Designing a minibinder for an RCK N-terminal domain-containing protein

An asparagine near the start of a helix marks this site on the target, an RCK N-terminal domain-containing protein. Its amide can both donate and accept hydrogen bonds, and around it lie hydrophobic side chains, acidic loop residues and arginines. All structures and binding effects described here are computed by a prediction model, not measured in a laboratory.

Target sequence: MFVLIVGAGRVGSAVAKTALAAGHQVSVLDEDPLSHERLDVGEEGTWEDRGGRFTVGTALEIDALLEAGVEDADAFIAATDGDNTNLVIAQIAARRFQVERVIVRVMDPLRAAWYAEQGLETISPTAHAIDMFEKALGLD

Starting binder: SEEEERRRELEERAERLDSKKLMAFIEAVMAKADEEDMEEILDLLHKIMRNLENYKEYVEKIRKIAGDNEEILKALEPFIEELEKLLAAQ

A model of the two together, with the target as the first chain:
Amino acid sequence: MFVLIVGAGRVGSAVAKTALAAGHQVSVLDEDPLSHERLDVGEEGTWEDRGGRFTVGTALEIDALLEAGVEDADAFIAATDGDNTNLVIAQIAARRFQVERVIVRVMDPLRAAWYAEQGLETISPTAHAIDMFEKALGLD
Amino acid sequence: SEEEERRRELEERAERLDSKKLMAFIEAVMAKADEEDMEEILDLLHKIMRNLENYKEYVEKIRKIAGDNEEILKALEPFIEELEKLLAAQ
Repeated sequence: MFVLIVGAGRVGSAVAKTALAAGHQVSVLDEDPLSHERLDVGEEGTWEDRGGRFTVGTALEIDALLEAGVEDADAFIAATDGDNTNLVIAQIAARRFQVERVIVRVMDPLRAAWYAEQGLETISPTAHAIDMFEKALGLD
Repeated sequence: SEEEERRRELEERAERLDSKKLMAFIEAVMAKADEEDMEEILDLLHKIMRNLENYKEYVEKIRKIAGDNEEILKALEPFIEELEKLLAAQ
């Protein structure tokens, strides 16, 4: 499948590398050109040598989403550091571009419930970490 | 560049918006606008997120599209108040 990942932080870049290794087509969009380096860490050859696609731009611009291939995307992952940004670009991917599967990273665990009410598939790393610490202490 | 730095600063301000009010507005639009109006309003919201300093222009366009849709207009006003508070707080 064609996977568009927005945000090449630690999570986004790791998922991108795993998806590409699994035989998917992977496009990454990040506003910081230095983020490209994360896609090369621990790999032979560049991201592009391995068949990956990387676009420098802000996901808050429709033209950047188009350049990154949002119109061809089967899956869209909003993994920027901004929860509000992730919410908005996820809605654009789902509603305007009709991407079949949209997954949103939510840094604020209280926001995760609100995102789920929108029908978006959410991943809340902080909520998972909180649950793990509470379980470790027997507070669940 | 100065242009990129300014845009980054504006994007950071957008992340301080109250997500609850943002989500309430999005929910009202998705529930009450037809497909064409929903797409246009979401595009205008995207522009607001990118350029908070010029939000009034985009808000007026949203009001025009909403027309007399009470649910959308009711959700829009708390969102505008949040924008104004954010831009005033420095």

The helical, 90-residue binder approaches target N84 with the end of helix 1 and the following loop. Helix 2 lies along target L87, V88, Q91 and W114, and helix 3 reaches target L60, E61 and R96. Each variant is compared with the parent, the best design so far.

1. E11R is predicted to be neutral. In helix 1, binder E11 sits near the like-charged target E31. Arginine removes that pairing but finds no lasting partner, suggesting that the repulsion costs little. The parent stays.

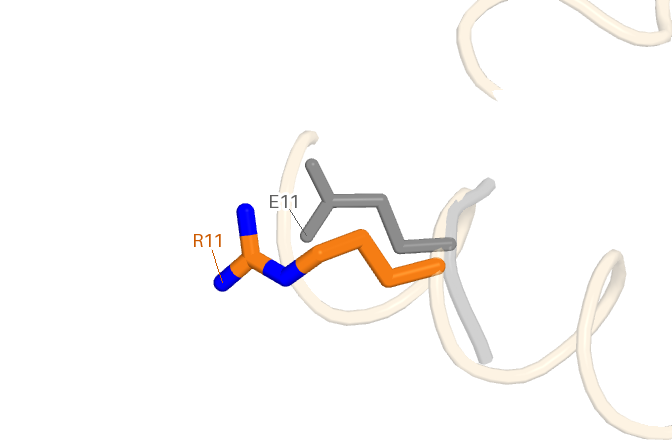
E11R, with the old binder overlaid on the new pose and no target residue near enough to draw; close-ups show old side chains gray, new ones orange and target residues blue. These views use one predicted model apiece and draw its polar contacts as dashes; the text follows the consensus of the predictions, so the two can differ.

2. R50D is expected to reduce affinity. Binder R50, in helix 3, packs against target E61 and forms a salt bridge with it. Aspartate loses both interactions and probably suits this acidic neighborhood poorly. Farther away, binder E15 loses its hydrogen bonds to target T85.

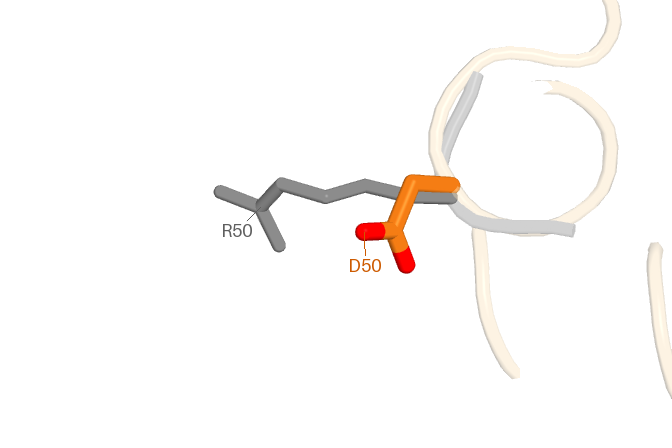
R50D, with the old binder overlaid on the new pose and no target residue within drawing range.

3. E11M + E27R + E39M comes out behind in the prediction. In the parent, binder E27 grazes target Q118 and binder E39 rests against target R96. Removing these acids and E11 makes the binder more positive, perhaps unhelpfully near the target's arginines, but the modelled pose is too uncertain to assign a cause.

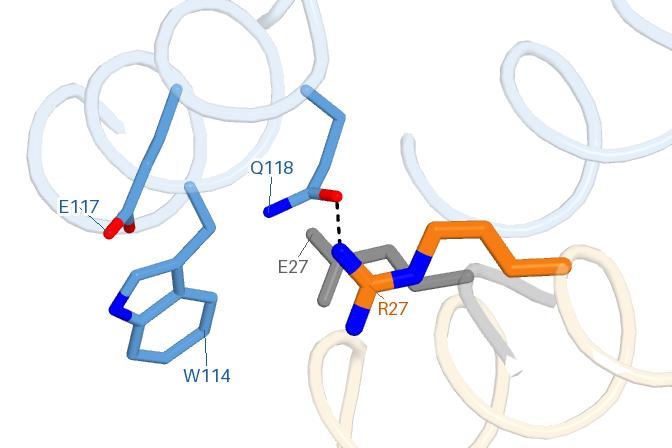
E27R with target W114, E117 and Q118.

4. For M38L + R50N, the predicted effect is neutral. In helix 3, L38 reaches target R96, which methionine did not steadily touch, while N50 gives up the salt bridge to target E61. A gain may offset a loss, or a neutral residue at 50 may simply be easier to accommodate than an acid. Neither substitution is kept.

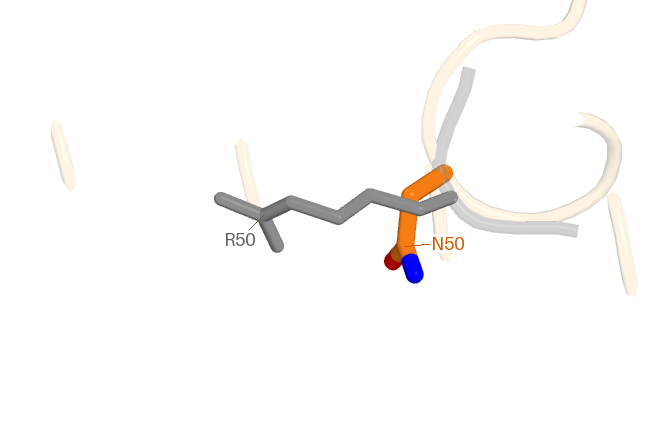
R50N, with the old binder overlaid on the new pose and no target residue close enough to show.

5. L17Y + R50K underperforms in silico. Binder L17, in the loop, hydrogen-bonds to target N84 through its backbone. Lysine preserves the charge at 50, so a tyrosine disturbing the loop is a plausible explanation, although no reliable pose emerges to check it.

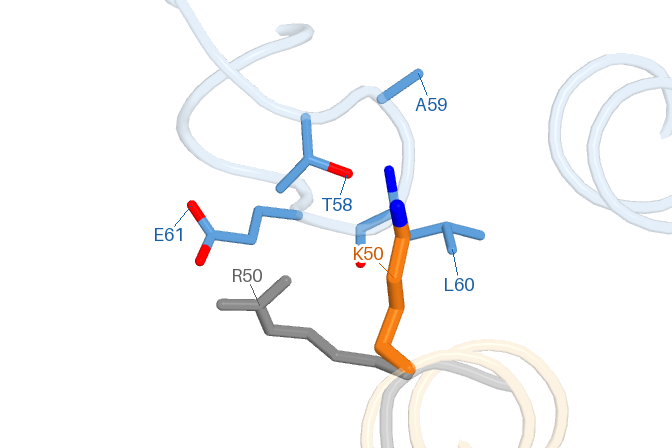
R50K, overlaid on the parent's pose, with target T58, A59, L60 and E61.

6. S19Y leaves predicted affinity about unchanged. At the start of helix 2, binder S19 hydrogen-bonds to target N84 and R111. Tyrosine instead packs against target R111, W114 and Y115, apparently an even trade of polar contacts for aromatic surface. Serine stays.

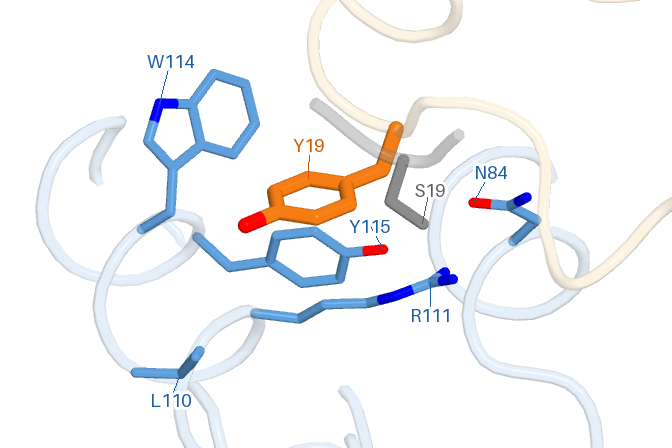
S19Y with target N84, L110, R111, W114 and Y115.

7. L17W + L22K + M30W is predicted to be strongly deleterious. In helix 2, binder L22 covers target N84, L87 and V88, and binder M30 lies against target Q91 and R95. The variant puts a charge on a largely hydrophobic patch and adds bulky rings at 17 and 30. Any of these could be responsible, and the resulting pose is unreliable.

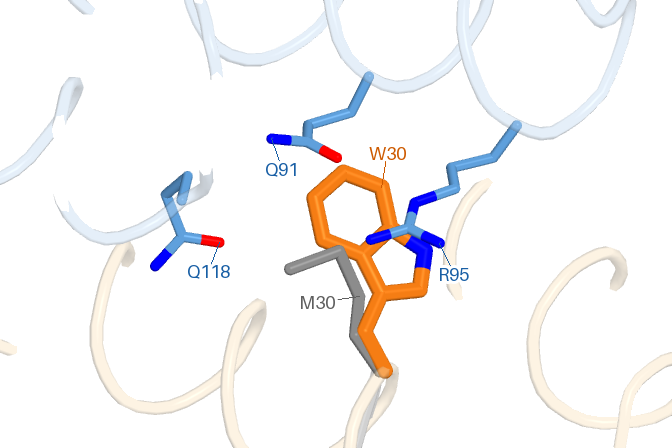
M30W, overlaid on the parent's pose, with target Q91, R95 and Q118.

8. M30L is expected to enhance affinity. Leucine keeps the packing against target Q91 but lets go of R95. Helix 3 also gains contacts: binder E35 forms a salt bridge with target R96, M38 packs against that arginine, and E39 meets target I62. The shorter, branched side chain may let the helices settle more favorably. This variant becomes the parent.

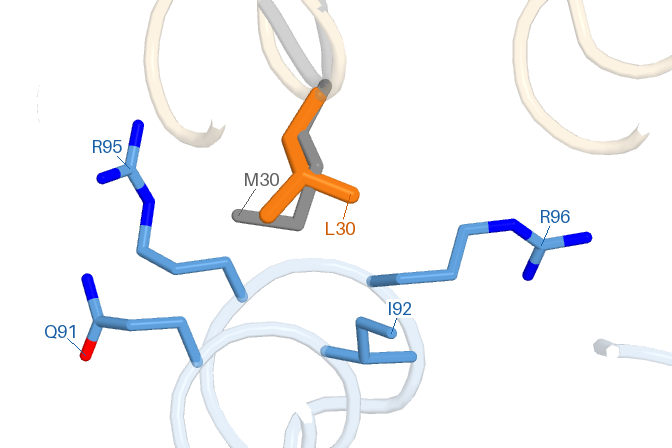
M30L, with the old binder overlaid on the new pose, beside target Q91, I92, R95 and R96.

9. E15A + S19W falls far behind in the prediction. At the end of helix 1, binder E15 hydrogen-bonds to the backbone of target D83, N84 and T85. A carboxylate suits the exposed NH groups at the start of a helix, and alanine cannot replace it. Tryptophan also removes the hydroxyl at 19, and with no dependable pose the effects cannot be separated.

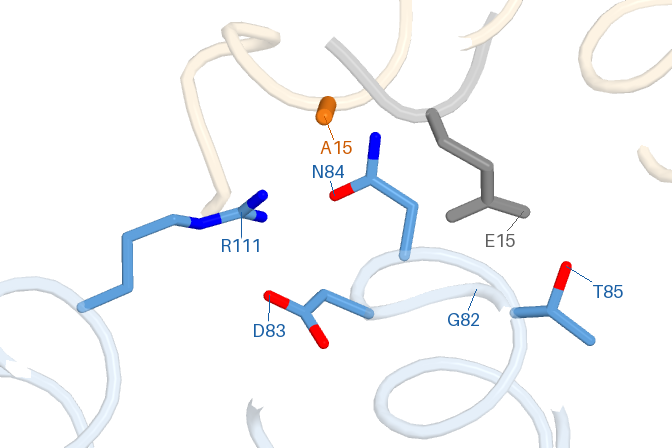
E15A with target G82, D83, N84, T85 and R111.

10. The predicted effect of R16V + S19M is negative. Binder R16 only brushes target N84 and R111, and valine makes no stable contact. M19 trades the hydrogen bond to target N84 for packing on R111, W114 and Y115. Tyrosine made a similar trade without penalty, so valine, a poor helix former, may contribute to the loss.

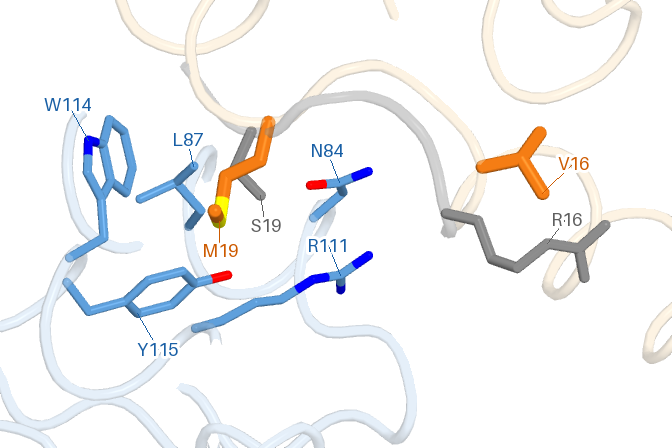
R16V + S19M with target N84, L87, R111, W114 and Y115.

11. R16E comes out level in the prediction. Like arginine, glutamate only skims target N84 and R111, so charge at this peripheral position seems to matter little. The parent is retained.

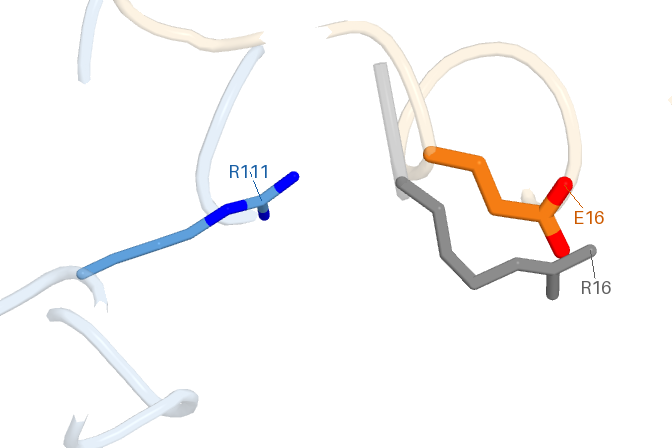
R16E with target R111.

12. E15S is predicted to be deleterious. Serine retains a backbone hydrogen bond to target R111 but loses glutamate's packing and hydrogen bonds along target G82 to T85. New bonds from binder S19 to target R111 and Y115 do not compensate. This lone substitution suggests that position 15 needs glutamate's reach, its charge, or both.

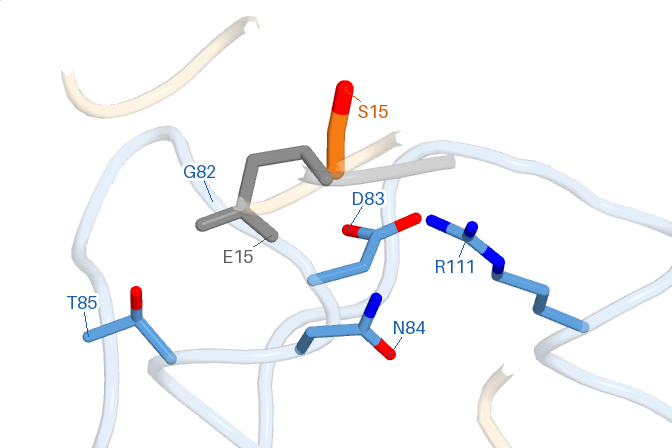
E15S with target G82, D83, N84, T85 and R111.

13. E27L + E35D has a neutral predicted effect. In this parent, binder E27 hydrogen-bonds to target Q91 and forms a salt bridge with R95, and leucine packs against both instead. Binder D35 preserves the salt bridge to target R96. The long side chains of Q91 and R95 seem to accept either polar or nonpolar partners. Neither change is carried forward.

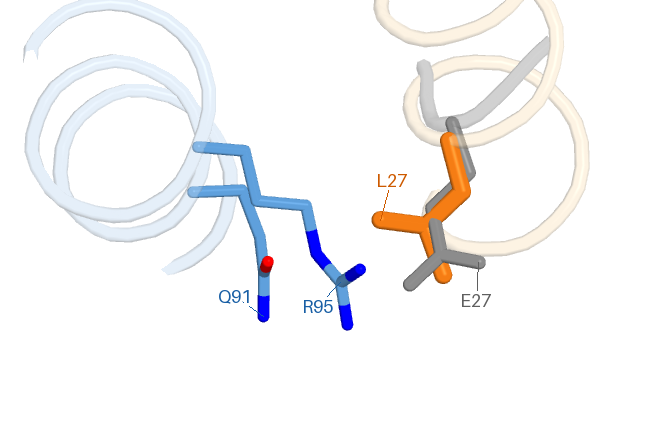
E27L with target Q91 and R95.

14. L17N + E27Q is expected to reduce affinity sharply. The backbone of binder L17 bonds to target N84 and R111 in the parent, and glutamine at 27 cannot form a salt bridge with target R95. Since uncharged leucine was tolerated at 27, suspicion falls on a change in loop shape at 17, though the pose is too doubtful to confirm this.

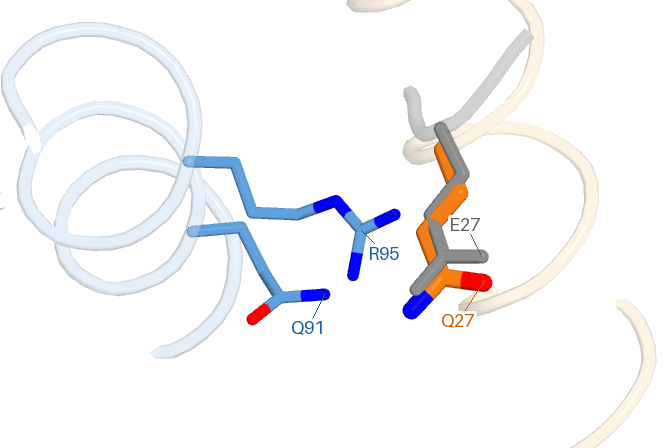
E27Q with target Q91 and R95.

15. L22W underperforms badly in silico. Binder L22 fits against target N84 and V88 at the center of the interface. Tryptophan yields no credible pose, probably because its ring is too large for that space.

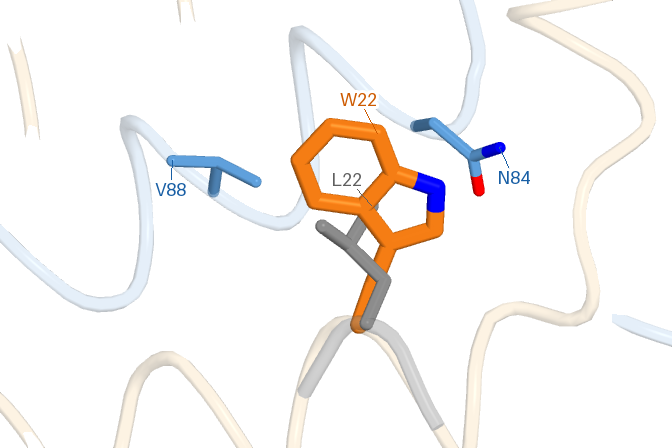
L22W with target N84 and V88.

16. A14K + K20I + I26D has a strongly negative predicted effect. In the parent, the backbone of binder A14 bonds to target N84, K20 lies on target W114, and I26 packs on target V88. Burying aspartate beside a valine would be costly, and lysine might crowd position 14, but the uncertain pose leaves the cause open.

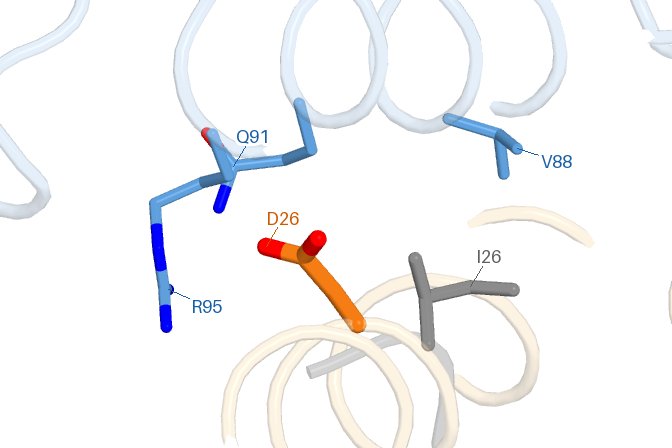
I26D, overlaid on the parent's pose, with target V88, Q91 and R95.

17. A14S + I26T comes out far ahead in the prediction. Binder S14 keeps the backbone bond to target N84, while the smaller, more polar T26 packs on target Q91 rather than V88. Binder E15 exchanges its bonds to target T85 for a salt bridge with R111. A similar exchange accompanied R50D, so it does not explain the gain by itself. Neither substitution is tested alone, and both enter the parent.

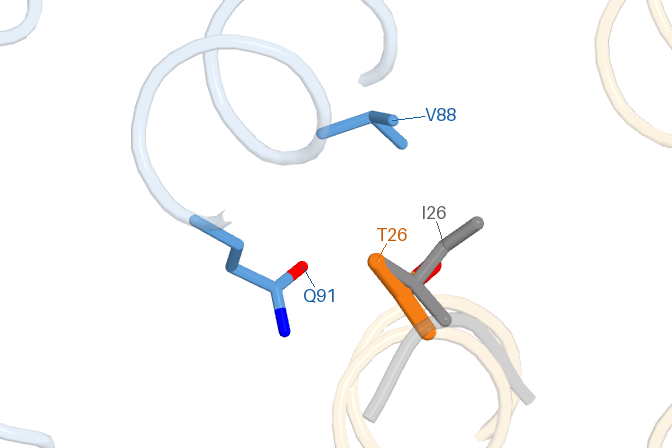
I26T with target V88 and Q91.

18. L17M + L30E + R50T is predicted to be highly deleterious. Binder M17 keeps the loop's backbone bonds. E30 forms a salt bridge with target R95 but loses leucine's packing on Q91 and I92. T50 touches target L60 and forfeits the salt bridge that R50 now makes with target E31. The lost packing and the lost charge pair are both plausible causes.

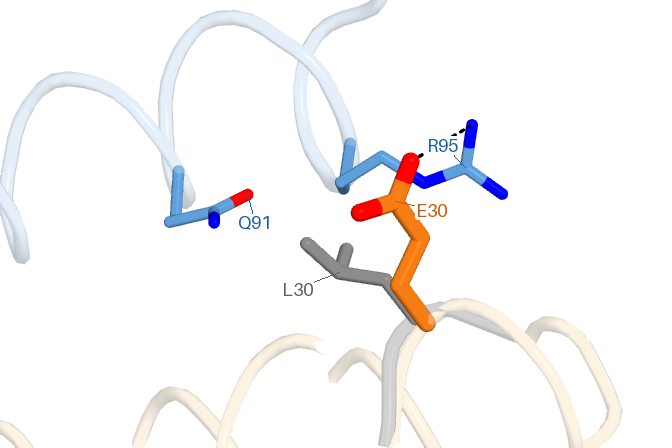
L30E, with the old binder overlaid on the new pose, beside target Q91 and R95.

19. M23F + E39K + D43S outperforms the parent in silico. In helix 2, F23 meets the same target residues as methionine (L87, Q91, W114 and Q118), now with a rigid ring. In helix 3, K39 stays on target I62 and adds a salt bridge to D63, while S43 replaces a like-charge clash with target E61 by a hydrogen bond. Better charge matching probably helps, although no substitution is isolated. All are kept.

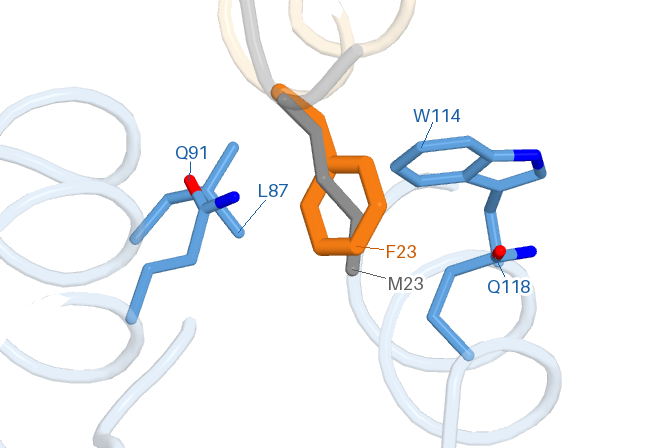
M23F with target L87, Q91, W114 and Q118.

The best design overall carries A14S + M23F + I26T + L30 in place of M30, together with E39K + D43S. It is predicted to bind far better than the starting design, with a confidently modelled interface.

Final binder: SEEEERRRELEERSERLDSKKLFAFTEAVLAKADEEDMKEILSLLHKIMRNLENYKEYVEKIRKIAGDNEEILKALEPFIEELEKLLAAQ

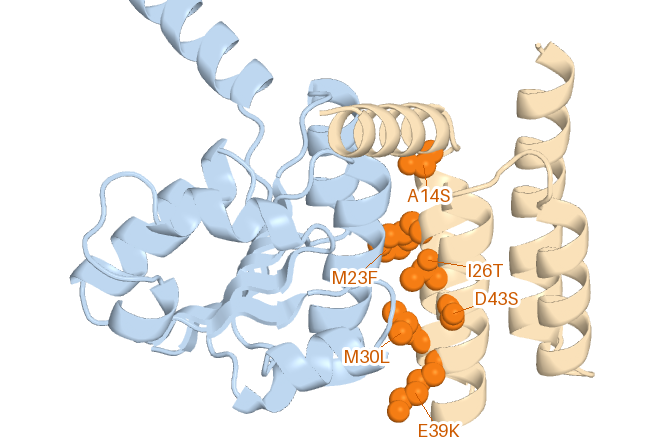
The final complex, with the target pale blue, the binder pale orange and side chains that differ from the start shown as orange spheres.

Around target N84 and R111, the predictions favor glutamate at binder position 15, supported by backbone hydrogen bonds from 14 and 17 and by serine at 19, where tyrosine is also tolerated. Leucine is the safest choice at 17, since every variant replacing it falls behind, though always alongside other changes.

Along target L87, V88, Q91, I92 and W114, they favor well-fitted side chains: leucine at binder 22 and 30, phenylalanine at 23, and threonine at 26 paired with serine at 14. Binder L42, L45, H46 and M49 add packing but are untested. At the edges, the favored design matches charges, with acids at 27 and 35 facing target R95 and R96, and K39, S43 and R50 facing target D63, E61 and E31.

The predictions argue most directly against serine at 15, tryptophan at 22 and aspartate at 50. Less certainly, they also disfavor charged residues at the packing positions 22, 26 and 30.